A tryptophan on one of the target's strands lay at the middle of the binding site, with a second tryptophan and several arginines around it. The target was a DUF2793 domain-containing protein, and the binder a helical minibinder of 92 residues. Nothing was measured at the bench: every structure and outcome here was computed.

Target sequence: MERIQTLRNLKELLQANFEDNEAVLAQCGQTRLVQLKAYLLEANHSVGEIGCPSGSWSRLDATGWYINRGGQSPGTFFLDATRKRVWILYTILDATEADSITDDWVRRVKGLDRCWLSRSHLLHYDGKEAWQQRGLGLKFSDGLAPDEEAGRFSLKAWYGATEKVPGLAEVLDAAKESFAIYSACWQKFREGSVALGVEWYSSGKATVNRAVDIDEVMLSISDVANRYEDALTEATGLRDDSLGAFELNFTQNIDLDAFSRTVAMGRGRMNLWLIETETEPDFRRFRGVDLHTWDRVLLDLGPDYAYLTVPGRGCVNAAPRIATIQGEDNAGRTSIYFDGVEIFG

Starting binder: NEILEQQLETAIIPLVYGANYVYDELYEILEKYVDSEEVFEKFEEVDEMDDVERVDLGEETFEVARENLSEEEMEEFYEELKELGLKLIDLI

Modelled complex:
């Protein structure tokens, strides 16, 4: 395989992936069609300090761009680390393998987290010229639901122009208002045809299911990354200025004992180790560590709210992480405020 | 008890990770519950370990405890680690 040394070489490879996947399959050693995937990552360290999911990072000619070399999956991960706080990990590996490797990397690496996409981030393209929403995913478990409200749900809807189907827009709006959104699928049109199809997940993953131009793909993904980085900057600034707490508001009550068990497990999806220091029927108080950065956090929790204090220079990304995971395990939407200002919204 | 095992693993890993802050206290607790020369040889060099090595040591320490302790001993171990964890939280 010819060595990728420049950002241009990388873009040429990824462009070929949209046109003829056989060249990409040969590079990856795979026999199945592979969609380009991107993972938005929240980073608190330099690339050199955190390592690589497979092998080691080798810098491309463009500042902030890397490719993995060596390891079991050489030349299959591509990193855009041009932003200070939000990186984009691109990959052409099979989805199952890519998800597993990325999950392991994020879980084990201090200072690396996902970008946990809110409803507004999943709907980023709404109202933008040439973009149309074409899918909505709702997927949640009952892991944090009170026992009498236990249930699981999975719905993936794909649809065309909603104005042509009576009642469809109202159904979709009601679903968006009632439930946490797991995924949203978008198509961008150019000259009457689909130029780009992307599905965003609440975990910060994007899957490119249709594209004609890698530059347009990268720009569209970068727009979401930039929006998330702006939200991180705003939240950090508010925390620094007033030393208050993030106020999370849940639309569905949560099981406080189930939450306590979840955060006691540490290595779970919340990636928190919290020690319960007060226990009341409708209130829990915790002190602990955000395992993402190993910084101290404090959490006050009621059935439909949480107050998260991130003291000192701790990372504010714990707030959207709790919000997203609560919605995936209890269906409810979560909004985040600091001093009355909605953030990550 | 699967819940207790998860709680114990959760407590051990962050404490080994933060061992520089609470080294003597953690060592004393580990001596009560962890019977492994290999773990202690590694733990005595923990201040020279990077983040990945510390997580791996924490996982290894948990596995030794899980294999050798009764449920009652695991509960006692967890309670001691939890109390030390509150001290660690104040130091970081």
């Amino acid at each position: 395989m010819e060595r990728i040394q420049t950002l241009r070489n990388l873009k040429e490879l990824l462009q070929a992936n949209f046109e003829d996947n056989e060249a990409v399959l040969a590079q990856c050693g795979q026999t199945r069609l592979v969609q380009l995937k991107a993972y938005l990552l929240e980073a608190n360290h330099s690339v050199g300090e955190i390592g690589c999911p497979s092998g080691s990072w080798s810098r491309l000619d463009a500042t902030g761009w890397y490719i993995n070399r060596g390891g079991q999956s050489p030349g299959t991960f591509f990193l855009d680390a041009t932003r200070k706080r939000v990186w984009i990990l691109y990959t052409i590996l099979d989805a199952t393998e890519a998800d597993s490797i990325t999950d392991d990397w994020v879980r084990r690496v201090k200072g690396l987290d996902r970008c946990w996409l809110s409803r507004s981030h999943l709907l980023h393209y709404d109202g933008k010229e040439a973009w149309q929403q074409r899918g909505l995913g709702l997927k949640f478990s009952d892991g944090l639901a009170p026992d009498e409200e236990a249930g699981r749900f999975s719905l993936k809807a794909w649809y065309g122009a909603t104005e042509k189907v009576p009642g469809l827009a109202e159904v979709l709006d009601a679903a968006k208002e009632s439930f946490a959104i797991y995924s949203a699928c978008w198509q961008k049109f150019r000259e009457g045809s689909v130029a780009l199809g992307v599905e965003w997940y609440s975990s910060g993953k994007a899957t490119v299911n249709r594209a004609v131009d890698i530059d347009e793909v990268m720009l569209s993904i970068s727009d979401v990354a930039n929006r998330y980085e702006d939200a991180l900057t705003e939240a950090t600034g508010l925390r620094d200025d007033s030393l208050g707490a993030f106020e999370l508001n849940f639309t569905q009550n949560i099981d406080l004992d189930a939450f306590s068990r979840t955060v006691a497990m540490g290595r779970g999806r919340m990636n928190l180790w919290l020690i319960e220091t007060e226990t009341e029927p409708d209130f829990r108080r915790f002190r602990g560590v955000d395992l993402h950065t190993w910084d101290r956090v404090l959490l006050d929790l009621g059935p439909d709210y949480a107050y998260l204090t991130v003291p000192g220079r701790g990372c504010v990304n714990a707030a959207p992480r709790i919000a997203t995971i609560q919605g995936e395990d209890n269906a409810g939407r979560t909004s985040i405020y600091f001093d009355g200002v909605e953030i990550f919204g | 008890n699967e819940i207790l095992e998860q709680q114990l693993e959760t407590a051990i890993i962050p404490l080994v990770y933060g061992a520089n802050y609470v080294y003597d206290e953690l060592y004393e607790i580990l001596e009560k519950y962890v019977d492994s020369e290999e773990v202690f040889e590694k733990f005595e060099e923990v201040d020279e370990m990077d983040d990945v090595e510390r997580v791996d040591l924490g996982e290894e320490t948990f596995e030794v405890a899980r294999e050798n302790l009764s449920e009652e001993e695991m509960e006692e171990f967890y309670e001691e680690l939890k109390e030390l964890g509150l001290k660690l939280i104040d130091l970081i």

In the starting model, binder helix 1 set Thr10, Ala11, Pro14 and Leu15 against that central tryptophan, Trp273. Helix 4 lay over target Ile275 and Arg287, while binder Glu9 and Glu59 both paired with target Arg267. Each variant was compared with the reference, meaning the best design up to that point.

The T10V variant of the binder lost predicted affinity and was set aside. Binder Thr10 had rested against target Ala264, Met265, Gly266 and Trp273, with a hydrogen bond to the Ala264 backbone. The variant could not be placed reliably. Valine has nearly threonine's shape but no hydroxyl, which suggested that the hydrogen bond mattered.

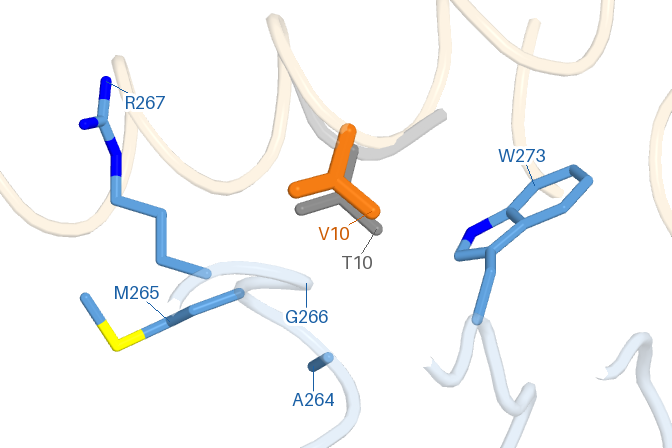
T10V near target Ala264, Met265 and Trp273, with the old side chain in gray, the new one in orange and target residues in blue. In every panel, a dashed line is a polar contact in that particular model; a bond that most other predictions lack is treated as absent in the text.

The thing to know about F43L/L88Y was that it strengthened the modelled interaction, and the pair became the reference. On binder helix 4, Leu88 had made no lasting contact, whereas the larger Tyr88 reached target Val289. Position 43, on helix 2, had no steady contact with either side chain. The tyrosine offered a plausible explanation, but neither mutation was tested alone.

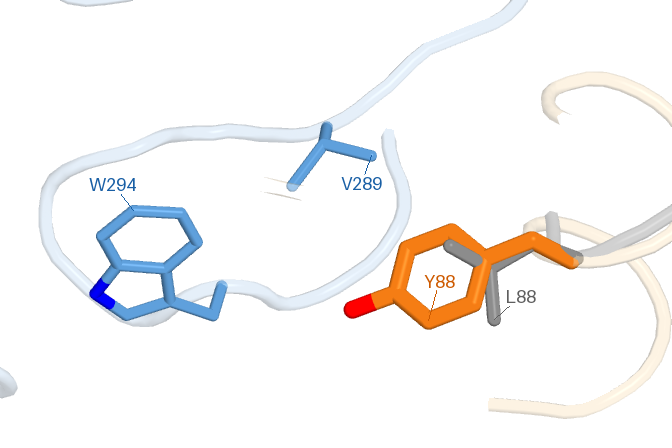
L88Y beside target Val289 and Trp294.

Tagged Y17L; the binder was now predicted to bind much less readily, and the reference stood. Tyr17, on binder helix 1, had touched target Lys110 and Trp294. Leucine kept only Trp294, and the salt bridge from binder Glu59 to target Arg108 also disappeared. A branched aliphatic side chain may have suited the tryptophan less well than a flat ring.

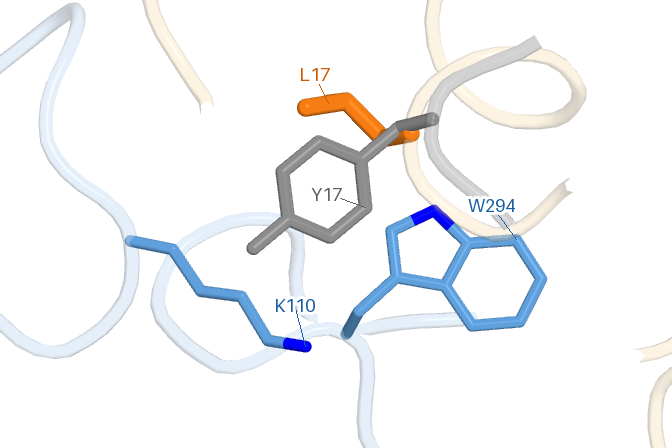
Y17L with target Lys110 and Trp294.

Logged I92K. Computed affinity worsened sharply, and the mutation was dropped. Ile92, the binder's last residue, had lain against target Asp295 and Arg296; with lysine, the model settled on no dependable arrangement. Lost hydrophobic packing was a possible cause, perhaps compounded by a positive charge near the arginine.

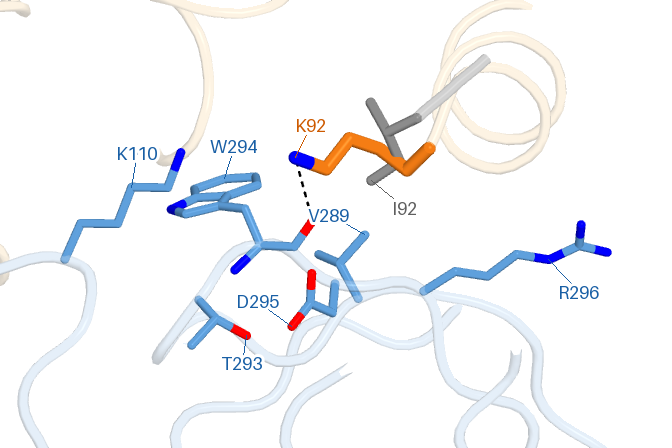
I92K near target Trp294, Asp295 and Arg296.

The Y17H change greatly helped predicted binding and was carried forward. Binder His17 kept target Trp294 and gave up Lys110, just as leucine had, so losing Lys110 could not by itself explain the leucine result. Elsewhere, binder Ile89 gained contact with target Val289, and Ile92 formed a backbone hydrogen bond with target Arg296. A compact polar ring perhaps let the binder's C-terminal end sit more snugly.

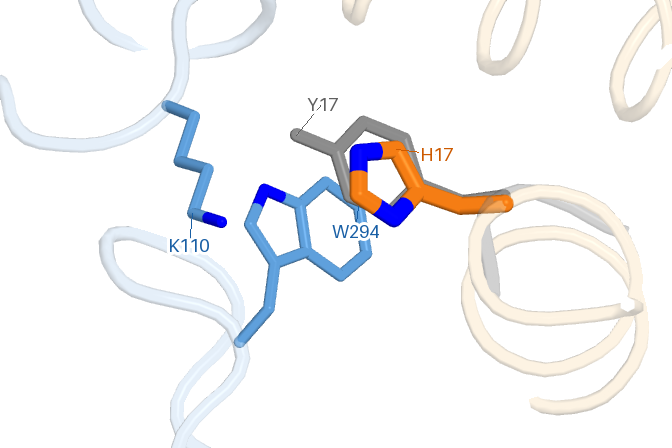
Y17H with target Lys110 and Trp294.

Given G85A, the binder was expected to bind far worse, so glycine stayed. Gly85, on binder helix 4, had only grazed target Trp273 and Ile275, and the alanine variant gave no trustworthy complex. Alanine usually stabilizes a helix, so the likelier trouble was a lack of room for even a methyl group.

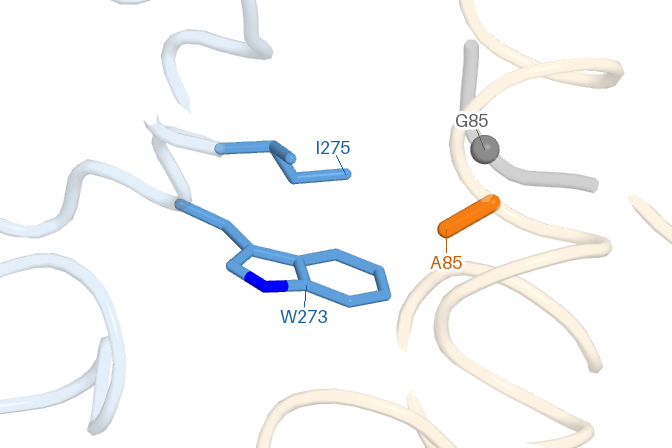
G85A facing target Trp273 and Ile275.

The D90Y variant lost a great deal of predicted affinity and was not kept. Asp90, on binder helix 4, had formed a salt bridge with target Arg287. The variant's position on the target was uncertain, but a bulky neutral ring could not have replaced that charge pair.

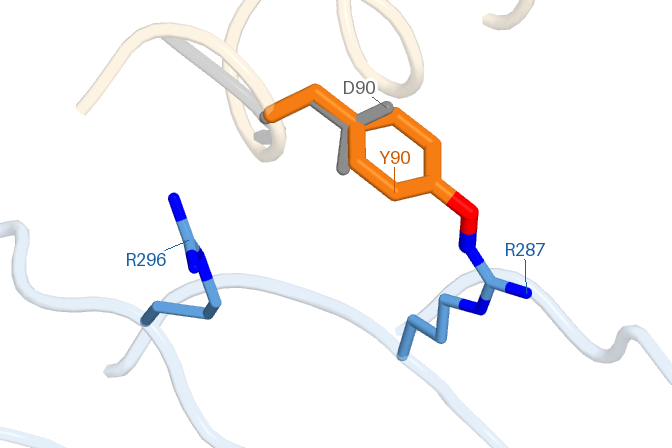
D90Y beside target Arg287 and Arg296.

The main point about L86K was that it severely weakened the modelled interaction, leaving the reference unchanged. Binder Leu86 had nestled against target Ile275 and Arg287, and no reliable fit emerged with lysine. A positive charge was presumably unwelcome between a hydrophobic side chain and an arginine.

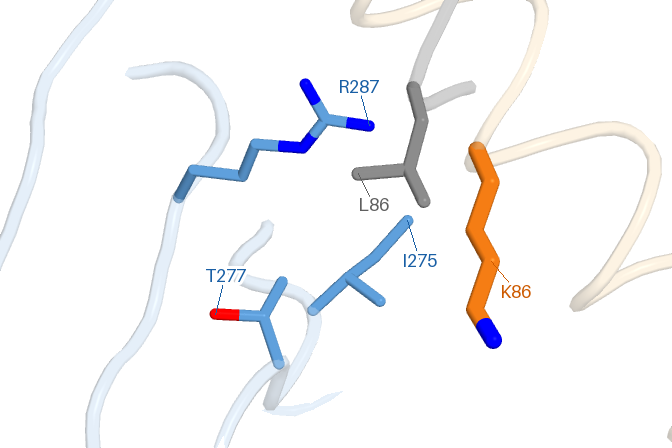
L86K among target Ile275, Thr277 and Arg287.

Tagged H17Y/I89L; in the prediction the binder now bound far less readily, and both mutations were discarded. Binder Tyr17 regained target Lys110 alongside Trp294. Binder Leu89 kept target Arg287 and Gly288 and made a backbone hydrogen bond with Arg296, but lost Val289. Binder Glu9 also lost its salt bridge to target Arg267, Tyr88 its contact with Val289, and Ile92 its hydrogen bond to Arg296. Undoing the favorable histidine might have explained the whole drop, so the effect of I89L remained unknown.

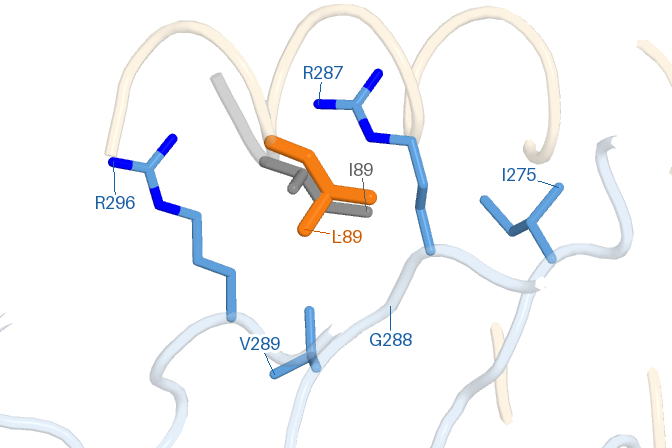
I89L with target Arg287, Gly288, Val289 and Arg296.

Logged I92W. Predicted affinity for the target fell steeply, and isoleucine was retained. Binder Ile92 had held target Arg296 through packing and a backbone hydrogen bond, whereas the variant could not be docked with confidence. Hydrophobicity alone was apparently insufficient, and the indole may have been too large.

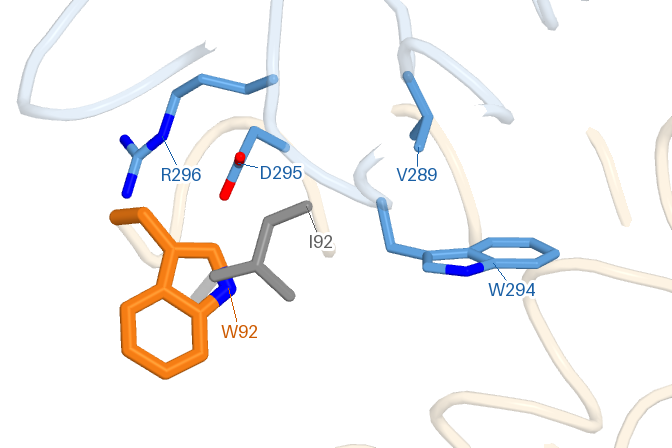
I92W near target Val289, Trp294 and Arg296, with the variant laid onto the earlier design's pose.

The K82A/I92E change badly hurt computed binding and went no further. Binder Lys82 had leaned on target Ile275, and Ile92 on target Arg296; the new contacts could not be read reliably. Alanine removed most of a long side chain, and glutamate replaced a nonpolar one with a charge. Either could have been responsible.

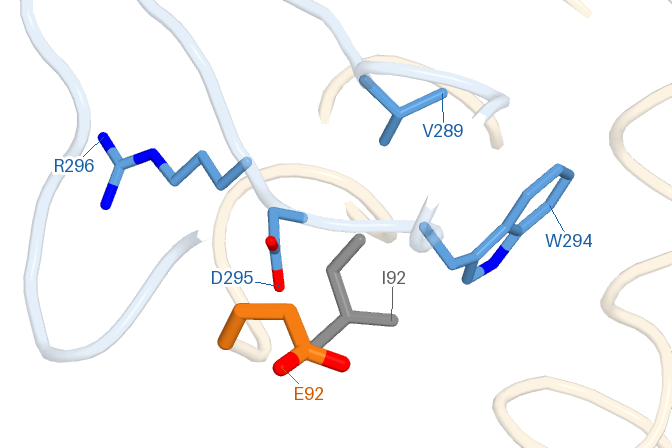
I92E near target Trp294, Asp295 and Arg296.

With I13L, the binder was predicted to bind worse, and the reference held. At this helix 1 position, isoleucine and leucine both touched target Arg267 and Trp294. The contacts therefore did not explain the result, although the two isomers branch differently and may not have fitted equally well.

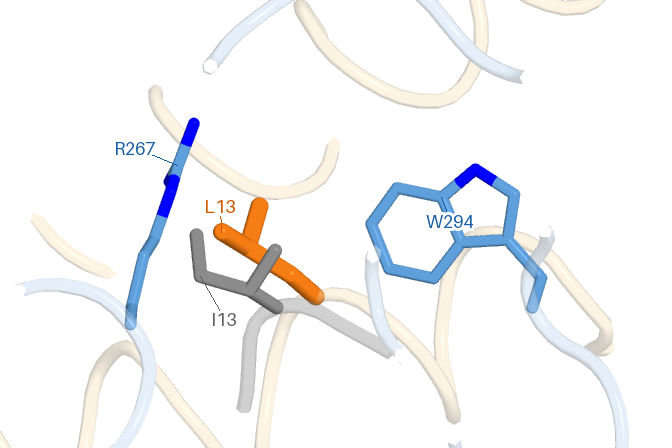
I13L with target Arg267 and Trp294.

The I3R variant lost modelled affinity and was left behind. Ile3, near the start of binder helix 1, had contacted target Met265. Arginine kept that contact and reached target Arg261, but this brought two positive charges together. Binder Ile92 also lost its backbone hydrogen bond with target Arg296. Repulsion probably outweighed the extra packing.

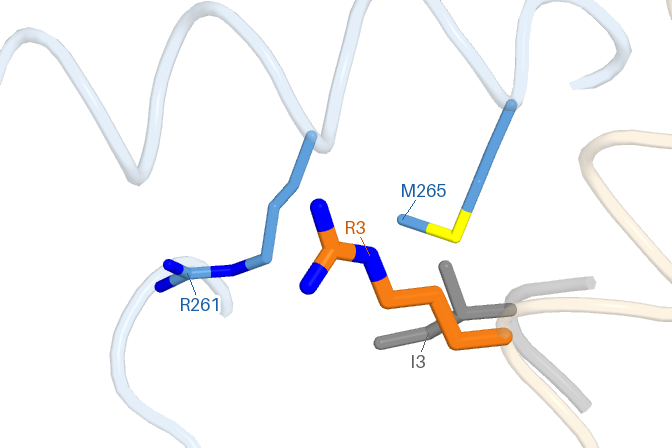
I3R beside target Arg261 and Met265.

The thing to note about P14T was that it strengthened the predicted interaction, making this variant the reference. Binder Pro14 had touched target Trp273, Leu291 and Trp294; Thr14 touched Trp273 and Val289. Along the same helix, Ile3 now reached target Arg261, Thr10 met target Leu291, and His17 formed a hydrogen bond with target Trp294, although binder Ile89 lost Val289. Proline lacks the backbone NH that a regular helix uses, so replacing it may have let helix 1 settle along the site.

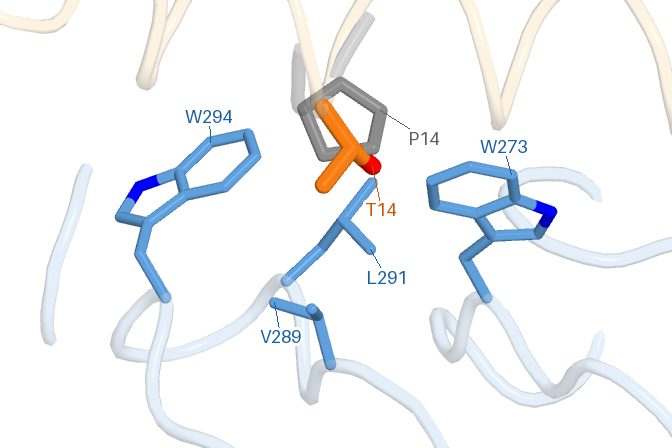
P14T among target Trp273, Val289, Leu291 and Trp294.

Tagged I92D; the binder was now expected to bind much less readily, and the mutation was rejected. Binder Ile92 had packed against target Arg296, which aspartate only brushed despite its opposite charge. Binder His17 picked up target Lys110, but Glu2 lost target Met265, Ile3 lost Arg261, and Gln6 lost its hydrogen bond to the Gly268 backbone. The arginine seemed to serve position 92 more as a packing surface than as a charge partner.

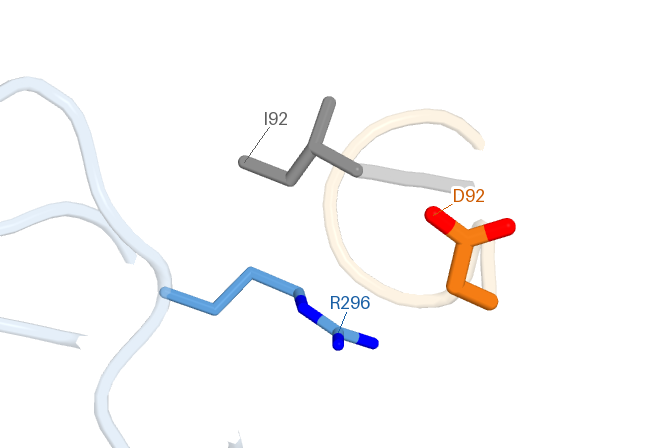
I92D beside target Arg296, with the old binder laid onto the new pose.

Logged T10W. Computed affinity worsened, and threonine stayed. In the reference, binder Thr10 had touched target Gly266, Trp273 and Leu291 and formed a hydrogen bond to the Arg267 backbone. Tryptophan kept only Trp273 and Leu291. Binder Gln6 also lost its bond to target Gly268, and Ile13 its contact with Arg267. As with valine, the result suggested that this target loop favored a small side chain bearing a hydroxyl.

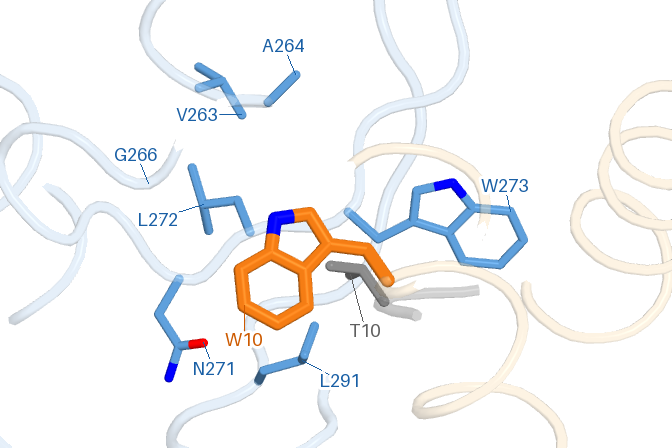
T10W near target Ala264, Gly266, Trp273 and Leu291.

The best design overall carried P14T/Y17H/F43L/L88Y. Its predicted binding ranked far above that of the start, and its interface was modelled with confidence.

Final binder: NEILEQQLETAIITLVHGANYVYDELYEILEKYVDSEEVFEKLEEVDEMDDVERVDLGEETFEVARENLSEEEMEEFYEELKELGLKYIDLI

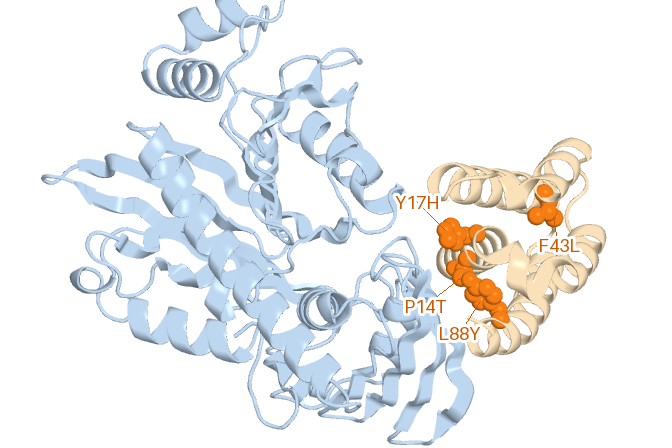
The whole final complex, with the target in pale blue, the binder in pale orange and the side chains that differ from the start as orange spheres.

Taken together, the predictions favored a binder that surrounded target Trp273 with Thr10, Ala11, Thr14 and Leu15 from helix 1 and Tyr78 from helix 4. Position 10 did best with threonine, which could hydrogen-bond to the target's loop backbone, and position 14 did better with threonine than with proline. Against target Trp294, the preferred residues were isoleucine at 13 and a small polar ring, histidine, at 17.

On helix 4, the models favored glycine at 85, leucine at 86 against target Ile275, and Ile89 over target Arg287 and Gly288. Tyr88 reached target Val289, although the changes at 88 and 89 were assessed only alongside other mutations. At the binder's end, isoleucine at 92 packed against target Arg296 and outranked every replacement tried. Acidic binder residues met other target arginines: Glu9 and Glu59 paired with Arg267, Asp56 and Glu59 with Arg108, and Asp90 with Arg287.

The predictions argued against positive charge near the target's arginines at binder positions 3, 86 and 92, against added bulk at 10, 85 and 92, and against trading the salt bridge at 90 for a ring. They also disfavored swapping the nonpolar packing at 92 for an acid, even with an arginine beside it.